# Edits to a minibinder against an Opitutaceae DUF3568 family protein

The target was a DUF3568 family protein from unclassified Opitutaceae.

Target sequence: MTMKIPLVLSATLAVSALVTGCKTVDVSSRESGSMQAVYQYGEFSMLLNGTAPAAAAAAEAAIKELDLYAVSKKLNTYDAELVARTRKDQKVTIAINEVNSRQTMIKIRVGATGDLAVSRQIYDAVERNMAAGDKPAH

Starting binder sequence: SLKEKIKLLKKMVKKLIKKIEKKGGNSQESRNILNNLKNLQEILDSLQERVEKAEKKDKDEKEKKSFEEMIQFLFMMILFLAQQV

Structure prediction before any mutation:
């Protein structure tokens, strides 16, 4: 009985959403509490509360905070891409896509096959830097 | 089509909102779930508007792929929240 409705709805969307390796990961969101990140194909995806420029600025600050080597950045009005390297020479790609004026999606990949722990660490740093950037002293 | 997928996701969110409101819970957990569902509703409304504008103009294939990725992410979030309701 408990599976009737979810099974039918899942079957309707399953054709477009069945992607091998798709799973959710619990992350702390300072504002939402129990929001989930999606880890799929080695990419860590999450929503941020803010605009794409704010998220890009926070990602730049996170790269510096975590002592990563910045390689390149492409900054547009509604999207951005930042590339960096870790001390172990893993490539870090941060893709930012604004959904609306309040919410932006961030995707993080570390290395060719992904690294969930490092990606989580980068996300946490981005989130910290978004909160600091949103609150001027006075 | 992207429009039909968004419509289905909006229906799923609306059903979940009705379900949690019908239960009448006033716990912090229930309020958090409801807030997340309302957030998803706003996101889906914004995405639907962007998809409709893109379909009326000659579409960029890169933009279409971006919409599909956003829809997939939102579907996973809705399924996660459905398990909590």
């Amino acid at each position: 009985m408990t599976m009737k409705i979810p099974l039918v709805l899942s079957a309707t969307l399953a054709v477009s959403a069945l992607v091998t390796g798709c799973k959710t990961v619990d992350v702390s969101s300072r504002e939402s509490g129990s929001m989930q990140a999606v880890y799929q194909y080695g990419e860590f995806s999450m929503l941020l509360n803010g605009t794409a420029p704010a998220a890009a600025a926070a990602a730049e600050a996170a790269i510096k905070e975590l002592d990563l080597y910045a390689v390149s950045k492409k900054l547009n009005t509604y999207d951005a891409e930042l590339v960096a390297r870790t001390r172990k020479d893993q490539k870090v790609t941060i893709a930012i896509n604004e959904v609306n004026s309040r919410q932006t999606m961030i995707k993080i990949r570390v290395g060719a096959t992904g690294d969930l722990a490092v990606s989580r660490q980068i996300y946490d740093a981005v989130e910290r830097n978004m909160a600091a950037g949103d609150k001027p002293a006075h | 089509s992207l429009k039909e997928k968004i419509k289905l996701l909006k229906k799923m969110v609306k059903k979940l909102i009705k379900k949690i409101e019908k239960k009448g819970g006033n716990s912090q957990e229930s309020r958090n779930i409801l807030n997340n569902l309302k957030n998803l509703q706003e996101i889906l409304d914004s995405l639907q508007e962007r998809v409709e504008k893109a379909e009326k103009k000659d579409k960029d294939e890169k933009e279409k792929k971006s919409f599909e990725e956003m829809i997939q992410f939102l579907f996973m979030m809705i399924l996660f929240l459905a398990q909590q309701v």

All structures and outcomes were computed, not measured, and real binding may differ.

## Step 1: V13L

Under V13L, the predicted interaction was essentially undisturbed, and the starting design remained the running best. Neither valine nor leucine at this position in binder helix 1 made a lasting target contact. The binder moved and its Gln72 settled against target Gln40, without evident benefit.

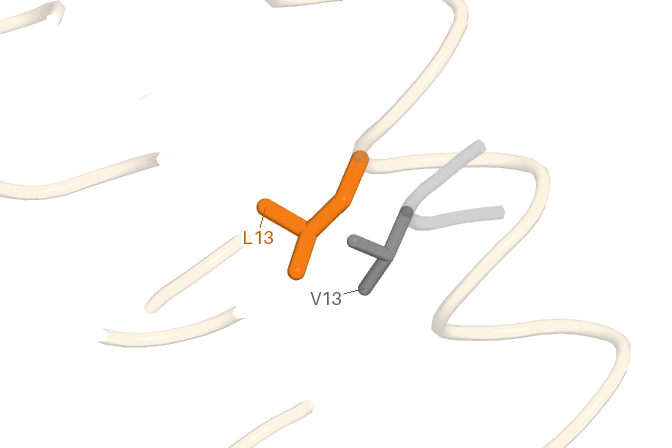
V13L, with the old side chain in gray and the new in orange; target residues, otherwise blue, are too distant to appear. Dashes in these pictures mark polar contacts in a single prediction; the text follows the consensus of the predictions, so the two can differ.

## Step 2: N35S + N39Q

Put simply, N35S + N39Q was predicted to make the binder stick more tightly, and the variant became the running best. In binder helix 2, Asn39 had hydrogen-bonded to target Gln103, whereas the longer Gln39 lay against target Met35. Binder position 35 made no consistent contact before or after. The pose also changed, bringing binder Gln72 against target Gln40. Neither edit could be credited alone.

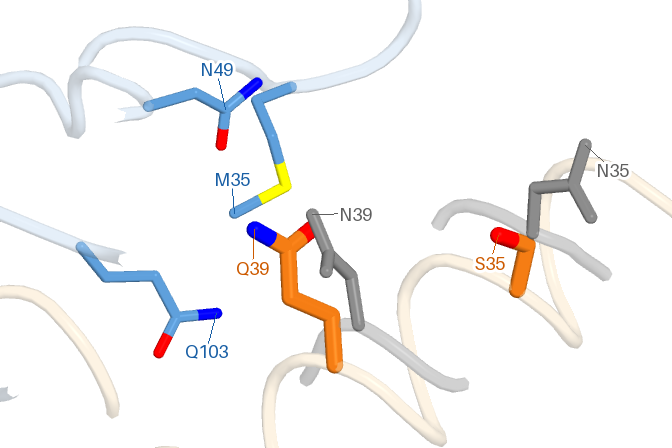
N35S + N39Q, with target Met35, Asn49 and Gln103.

## Step 3: I43T + R50D

With I43T + R50D, the binder was expected to grip the target far worse, and both edits were dropped. In binder helix 2, Ile43 had rested on target Leu47 and Gln103, while Arg50 had hydrogen-bonded to the backbone of target Glu98. The variant could not be placed reliably, so its contacts were unknown. A short, acidic aspartate may have been a poor substitute for arginine, but the threonine could also have contributed.

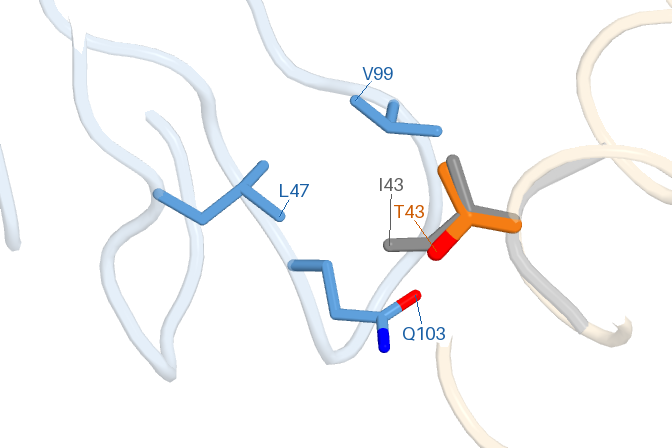
I43T, with the variant overlaid on the earlier pose beside target Leu47, Val99 and Gln103.

## Step 4: L40R + M77W

Due to L40R + M77W, the modelled interaction was severely undermined, and the running best stood. Leu40 in binder helix 2 and Met77 in helix 3 had both leaned on target Met35, with Met77 also reaching target Gln36. No trustworthy pose emerged for the variant. Introducing a charge and a bulky ring around the same nonpolar side chain plausibly spoiled the fit.

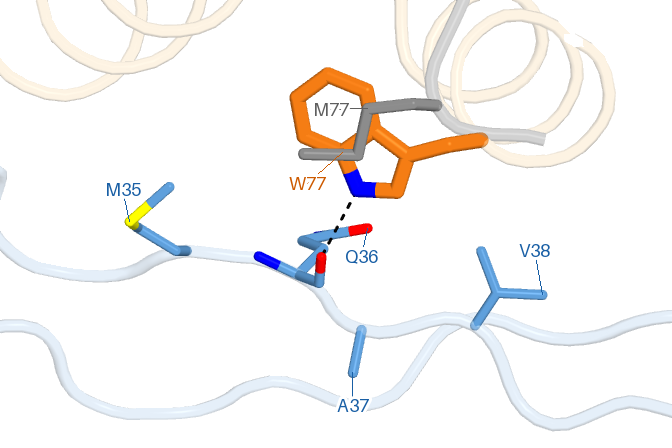
M77W, with target Met35, Gln36, Ala37 and Val38.

## Step 5: E69V + L79D

E69V + L79D made the binder stick less tightly in the prediction, and neither edit was kept. In binder helix 3, Glu69 had formed a salt bridge with target Lys107; the uncharged valine only grazed that lysine and target Met105. Binder Leu79 had lacked a stable contact, and Asp79 merely brushed target Val19. The lost salt bridge seemed the likelier cause, although this step did not isolate it.

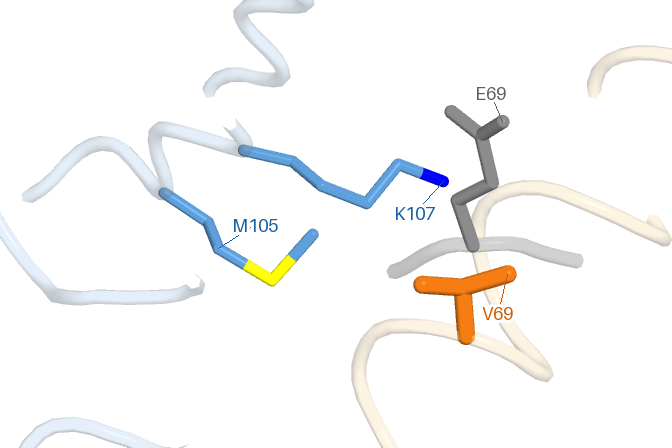
E69V, with target Met105 and Lys107.

## Step 6: S46F + M77R

With S46F + M77R, the computed grip was much worse, and the pair was discarded. Ser46 in binder helix 2 had hydrogen-bonded to target Asn100; phenylalanine lay against target Val99 and Asn100 but had no hydroxyl for that bond. Binder Arg77 only skimmed target Met35, Gln36 and Leu47, replacing the methionine's closer packing.

As the binder shifted, its Gln39 moved from target Met35 to Gln103, and its Met70 and Gln72 lost their packing against target Asn97 and Gln40, respectively. Either the added bulk or the charge near nonpolar side chains could have been responsible.

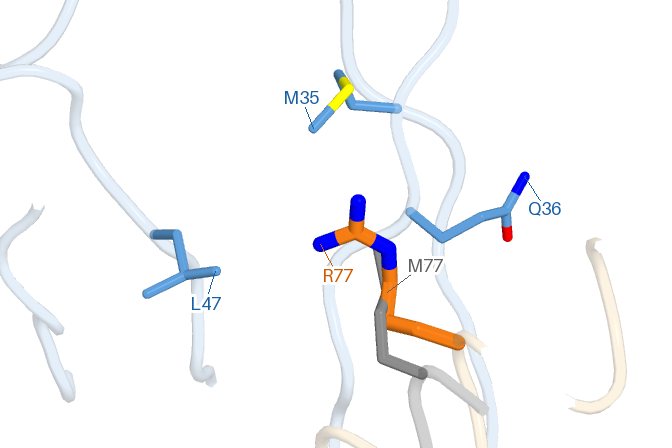
M77R, with target Met35, Gln36 and Leu47.

## Step 7: F75L

F75L left the predicted interaction largely undisturbed and was not carried forward. Phe75 in binder helix 3 had made only glancing contact with target Ser16 and Leu18, and leucine had no regular partner, suggesting that the ring contributed little. Elsewhere, binder Phe80 met target Thr24, while binder Lys62 approached the similarly charged target Lys74.

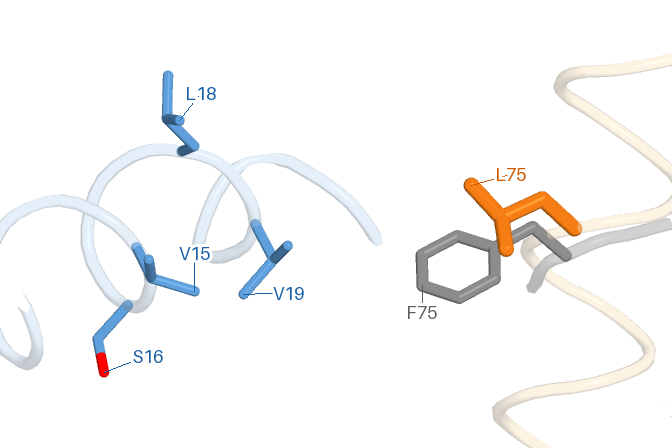
F75L, with target Val15, Ser16, Leu18 and Val19.

## Step 8: R50K + S66T

Put simply, R50K + S66T made the modelled binder stick more tightly, and both edits entered the running best. Binder Lys50 packed against target Val99, replacing the arginine's hydrogen bond to the backbone of target Glu98. In binder helix 3, Ser66 had scarcely reached target Asn97, whereas threonine, with its extra methyl group, sat against it. Closer packing along this target strand may have explained the gain, though each edit's share was unresolved.

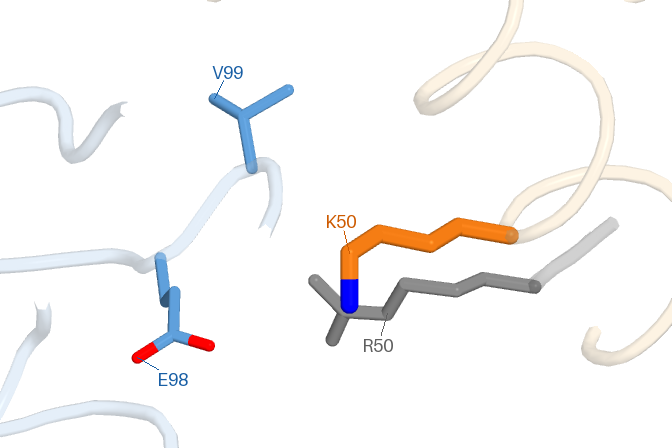
R50K, with target Glu98 and Val99.

## Step 9: G25D + F73L

With G25D + F73L, the binder was predicted to grip better, giving a new running best. Binder loop position 25 had no persistent contact in either form. In helix 3, Leu73 covered the same target residues as phenylalanine had: Val38, Ser45, Met46, Leu47 and Met105.

The pose adjusted, with binder Met77 trading target Gln36 for Met46 and Leu47, and binder Ile43 leaving target Leu47. The smaller leucine perhaps let the helix settle more snugly on this mostly nonpolar patch, but it was not tested separately.

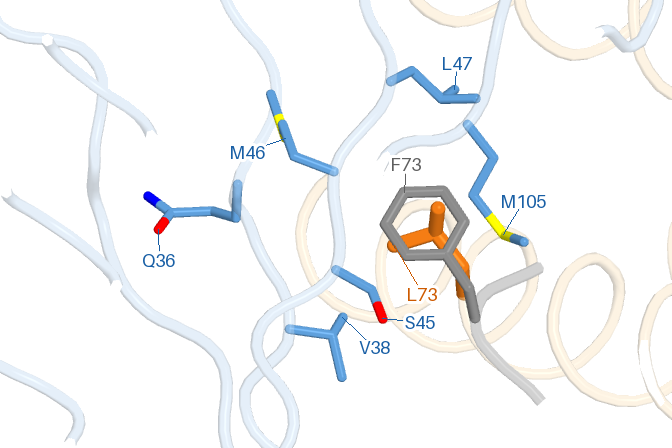
F73L, with target Gln36, Val38, Ser45, Met46, Leu47 and Met105.

## Step 10: L40E + L47F

Due to L40E + L47F, the computed interaction was greatly undermined, and these helix 2 edits were rejected. Binder Glu40 lost the leucine's contact with target Met35, while binder Phe47 pressed on target Val99, which leucine had hardly reached. In the altered pose, binder Asn36 and Gln39 also left Met35, and Gln39 lost a hydrogen bond to target Asn49. Uncovering Met35 probably outweighed both the added packing and a new hydrogen bond from binder Lys50 to the backbone of target Glu98.

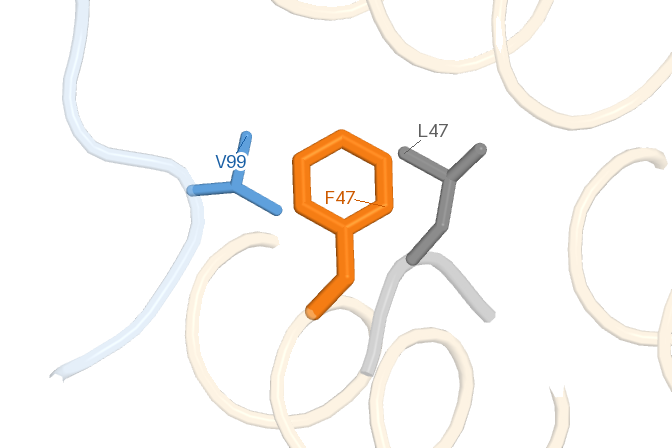
Binder edit L47F, with target Val99.

## Step 11: E69I

E69I was expected to make the binder stick far less tightly, and the running best was unchanged. Binder Ile69 lay on target Met105 but gave up the glutamate's packing and salt bridge with target Lys107. Binder Met76 also parted from target Cys22. New contacts from binder Gln72 to target Gln40 and binder Phe75 to target Val15 did not compensate. This single edit suggested that pairing with Lys107 was worth more than any repulsion between Glu69 and nearby target Glu43.

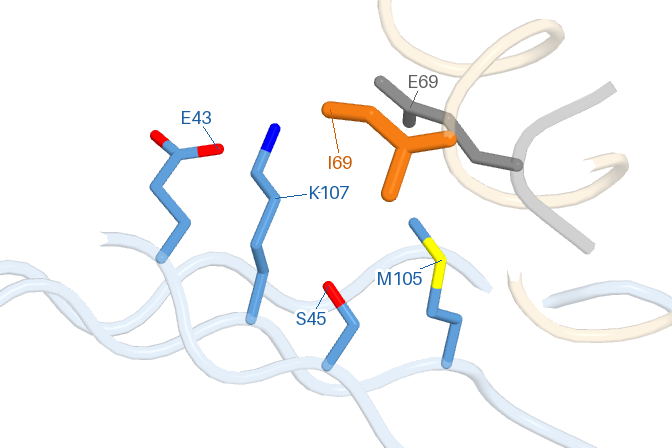
E69I, with target Glu43, Ser45, Met105 and Lys107.

## Step 12: T66Y

With T66Y, the modelled binder gripped much worse, so threonine was retained. Binder Tyr66 still touched target Asn97, but the pose changed. Binder Met70 lost target Asn97, binder Leu73 lost target Met46, and binder Gln39 no longer bonded to target Asn49. Earlier contacts returned between binder Ile43 and target Leu47 and between binder position 50 and the target Glu98 backbone. The large ring apparently fitted only by displacing other parts of the interface.

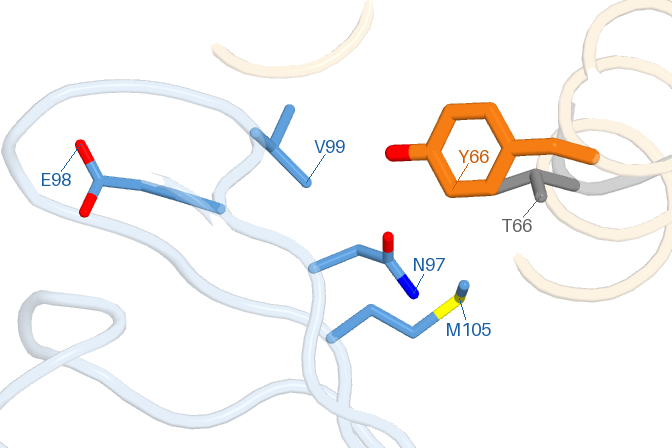
T66Y, with target Asn97, Glu98, Val99 and Met105.

## Step 13: K5Q

After K5Q, the predicted interaction was about the same, and the edit was not adopted. Neither lysine nor glutamine at this site in binder helix 1 engaged the target consistently, which probably explained why removing the charge mattered little.

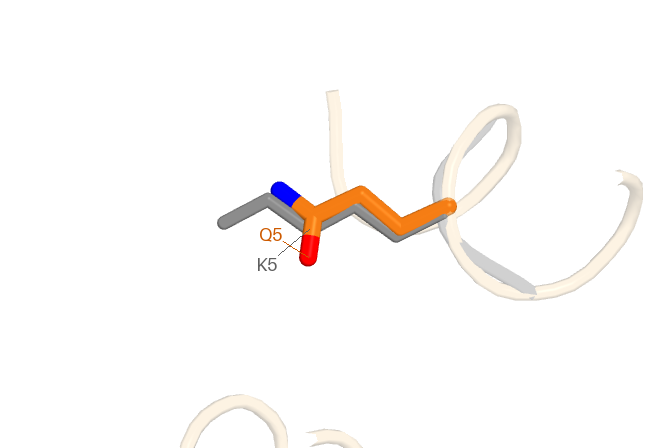
K5Q, with the old binder overlaid on the new pose and no target residue near enough to draw.

## Step 14: L40V

Put simply, L40V was predicted to make the binder stick less tightly, and leucine stayed. Valine kept binder position 40 nonpolar but lost the contact with target Met35, with no other contact changes noted. Being one carbon shorter, it probably could not span the gap, so reach appeared to matter as well as hydrophobicity.

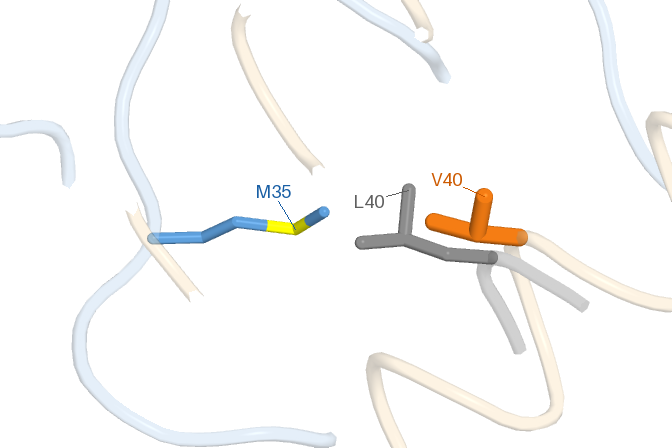
L40V, with target Met35.

## Step 15: E42I + E69R

With E42I + E69R, the expected grip was far worse, and both edits were set aside. In binder helix 2, Ile42 forfeited the glutamate's salt bridge to target Arg102 and only brushed target Asn100. Binder Arg69 formed a salt bridge with target Glu43 but placed a positive charge beside target Lys107. The binder moved, its Gln72 gaining a hydrogen bond to target Gln40 and its Gln39 losing one to target Asn49. The new charge pair seemingly could not replace the original ones, although the edits' separate costs were unknown.

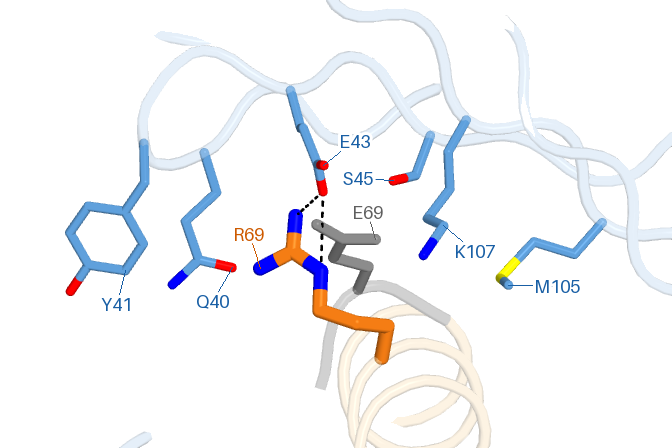
E69R, with nearby target residues including Gln40, Glu43, Met105 and Lys107.

## Step 16: I43A

Due to I43A, the predicted interaction was reinforced, and the variant became the running best. Binder Ile43 had packed against target Gln103, whereas Ala43 engaged it through a backbone hydrogen bond. Binder Gln39 also gained a backbone hydrogen bond with Gln103, leaving target Met35 and Asn49. Further hydrogen bonds joined binder Asn36 to target Ser32 and binder Gln72 to target Gln40. Alanine, small and favorable in helices, may have let helix 2 approach more closely than a branched side chain allowed.

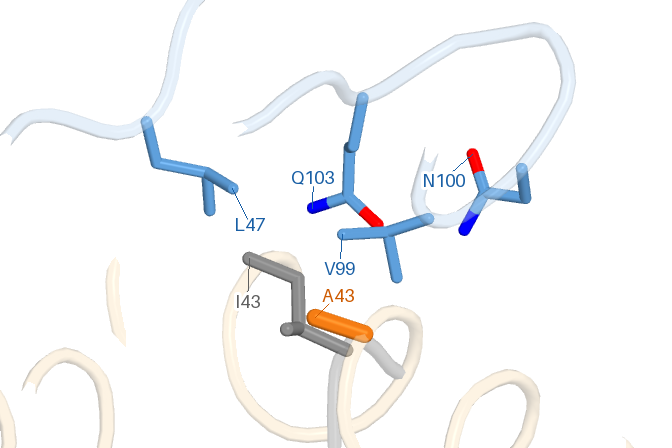
I43A, with target Leu47, Val99, Asn100 and Gln103.

## The overall best design and what the predictions favored

The best design carried G25D + N35S + N39Q + I43A + R50K + S66T + F73L. It was predicted to bind far better than the starting design, and its interface was modelled with confidence.

Final binder sequence: SLKEKIKLLKKMVKKLIKKIEKKGDNSQESRNILSNLKQLQEALDSLQEKVEKAEKKDKDEKEKKTFEEMIQLLFMMILFLAQQV

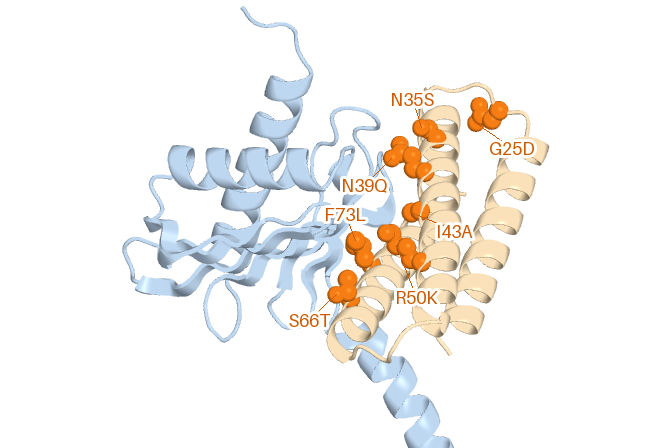
The whole final complex, with the target in pale blue, the binder in pale orange and side chains that differ from the start as orange spheres.

The predictions favored an interface carried by binder helices 2 and 3. At its center, nonpolar binder Met70, Leu73, Met76 and Met77 covered a target surface including Met35, Val38, Met46, Leu47 and Met105. Around it, acidic binder Glu69 and Glu42 paired with target Lys107 and Arg102, respectively, with the evidence clearest for Glu69.

Compact side chains suited the target stretch from Asn97 to Gln103: alanine at binder position 43, threonine at 66 and, less certainly, a hydrogen-bonding serine at 46. Binder Lys50 added packing on target Val99, while binder Asn36, Gln39 and Gln72 supplied hydrogen bonds. Leucine was preferred at binder position 40, although its contact with target Met35 was not prominent in the final model.

The changes to avoid in the binder were removing the acid at 69, shortening Leu40 and placing a large ring at 66. On the weaker evidence of paired edits, the predictions also disfavored a charge at 40, phenylalanine at 46, aspartate at 50, and arginine or tryptophan at 77.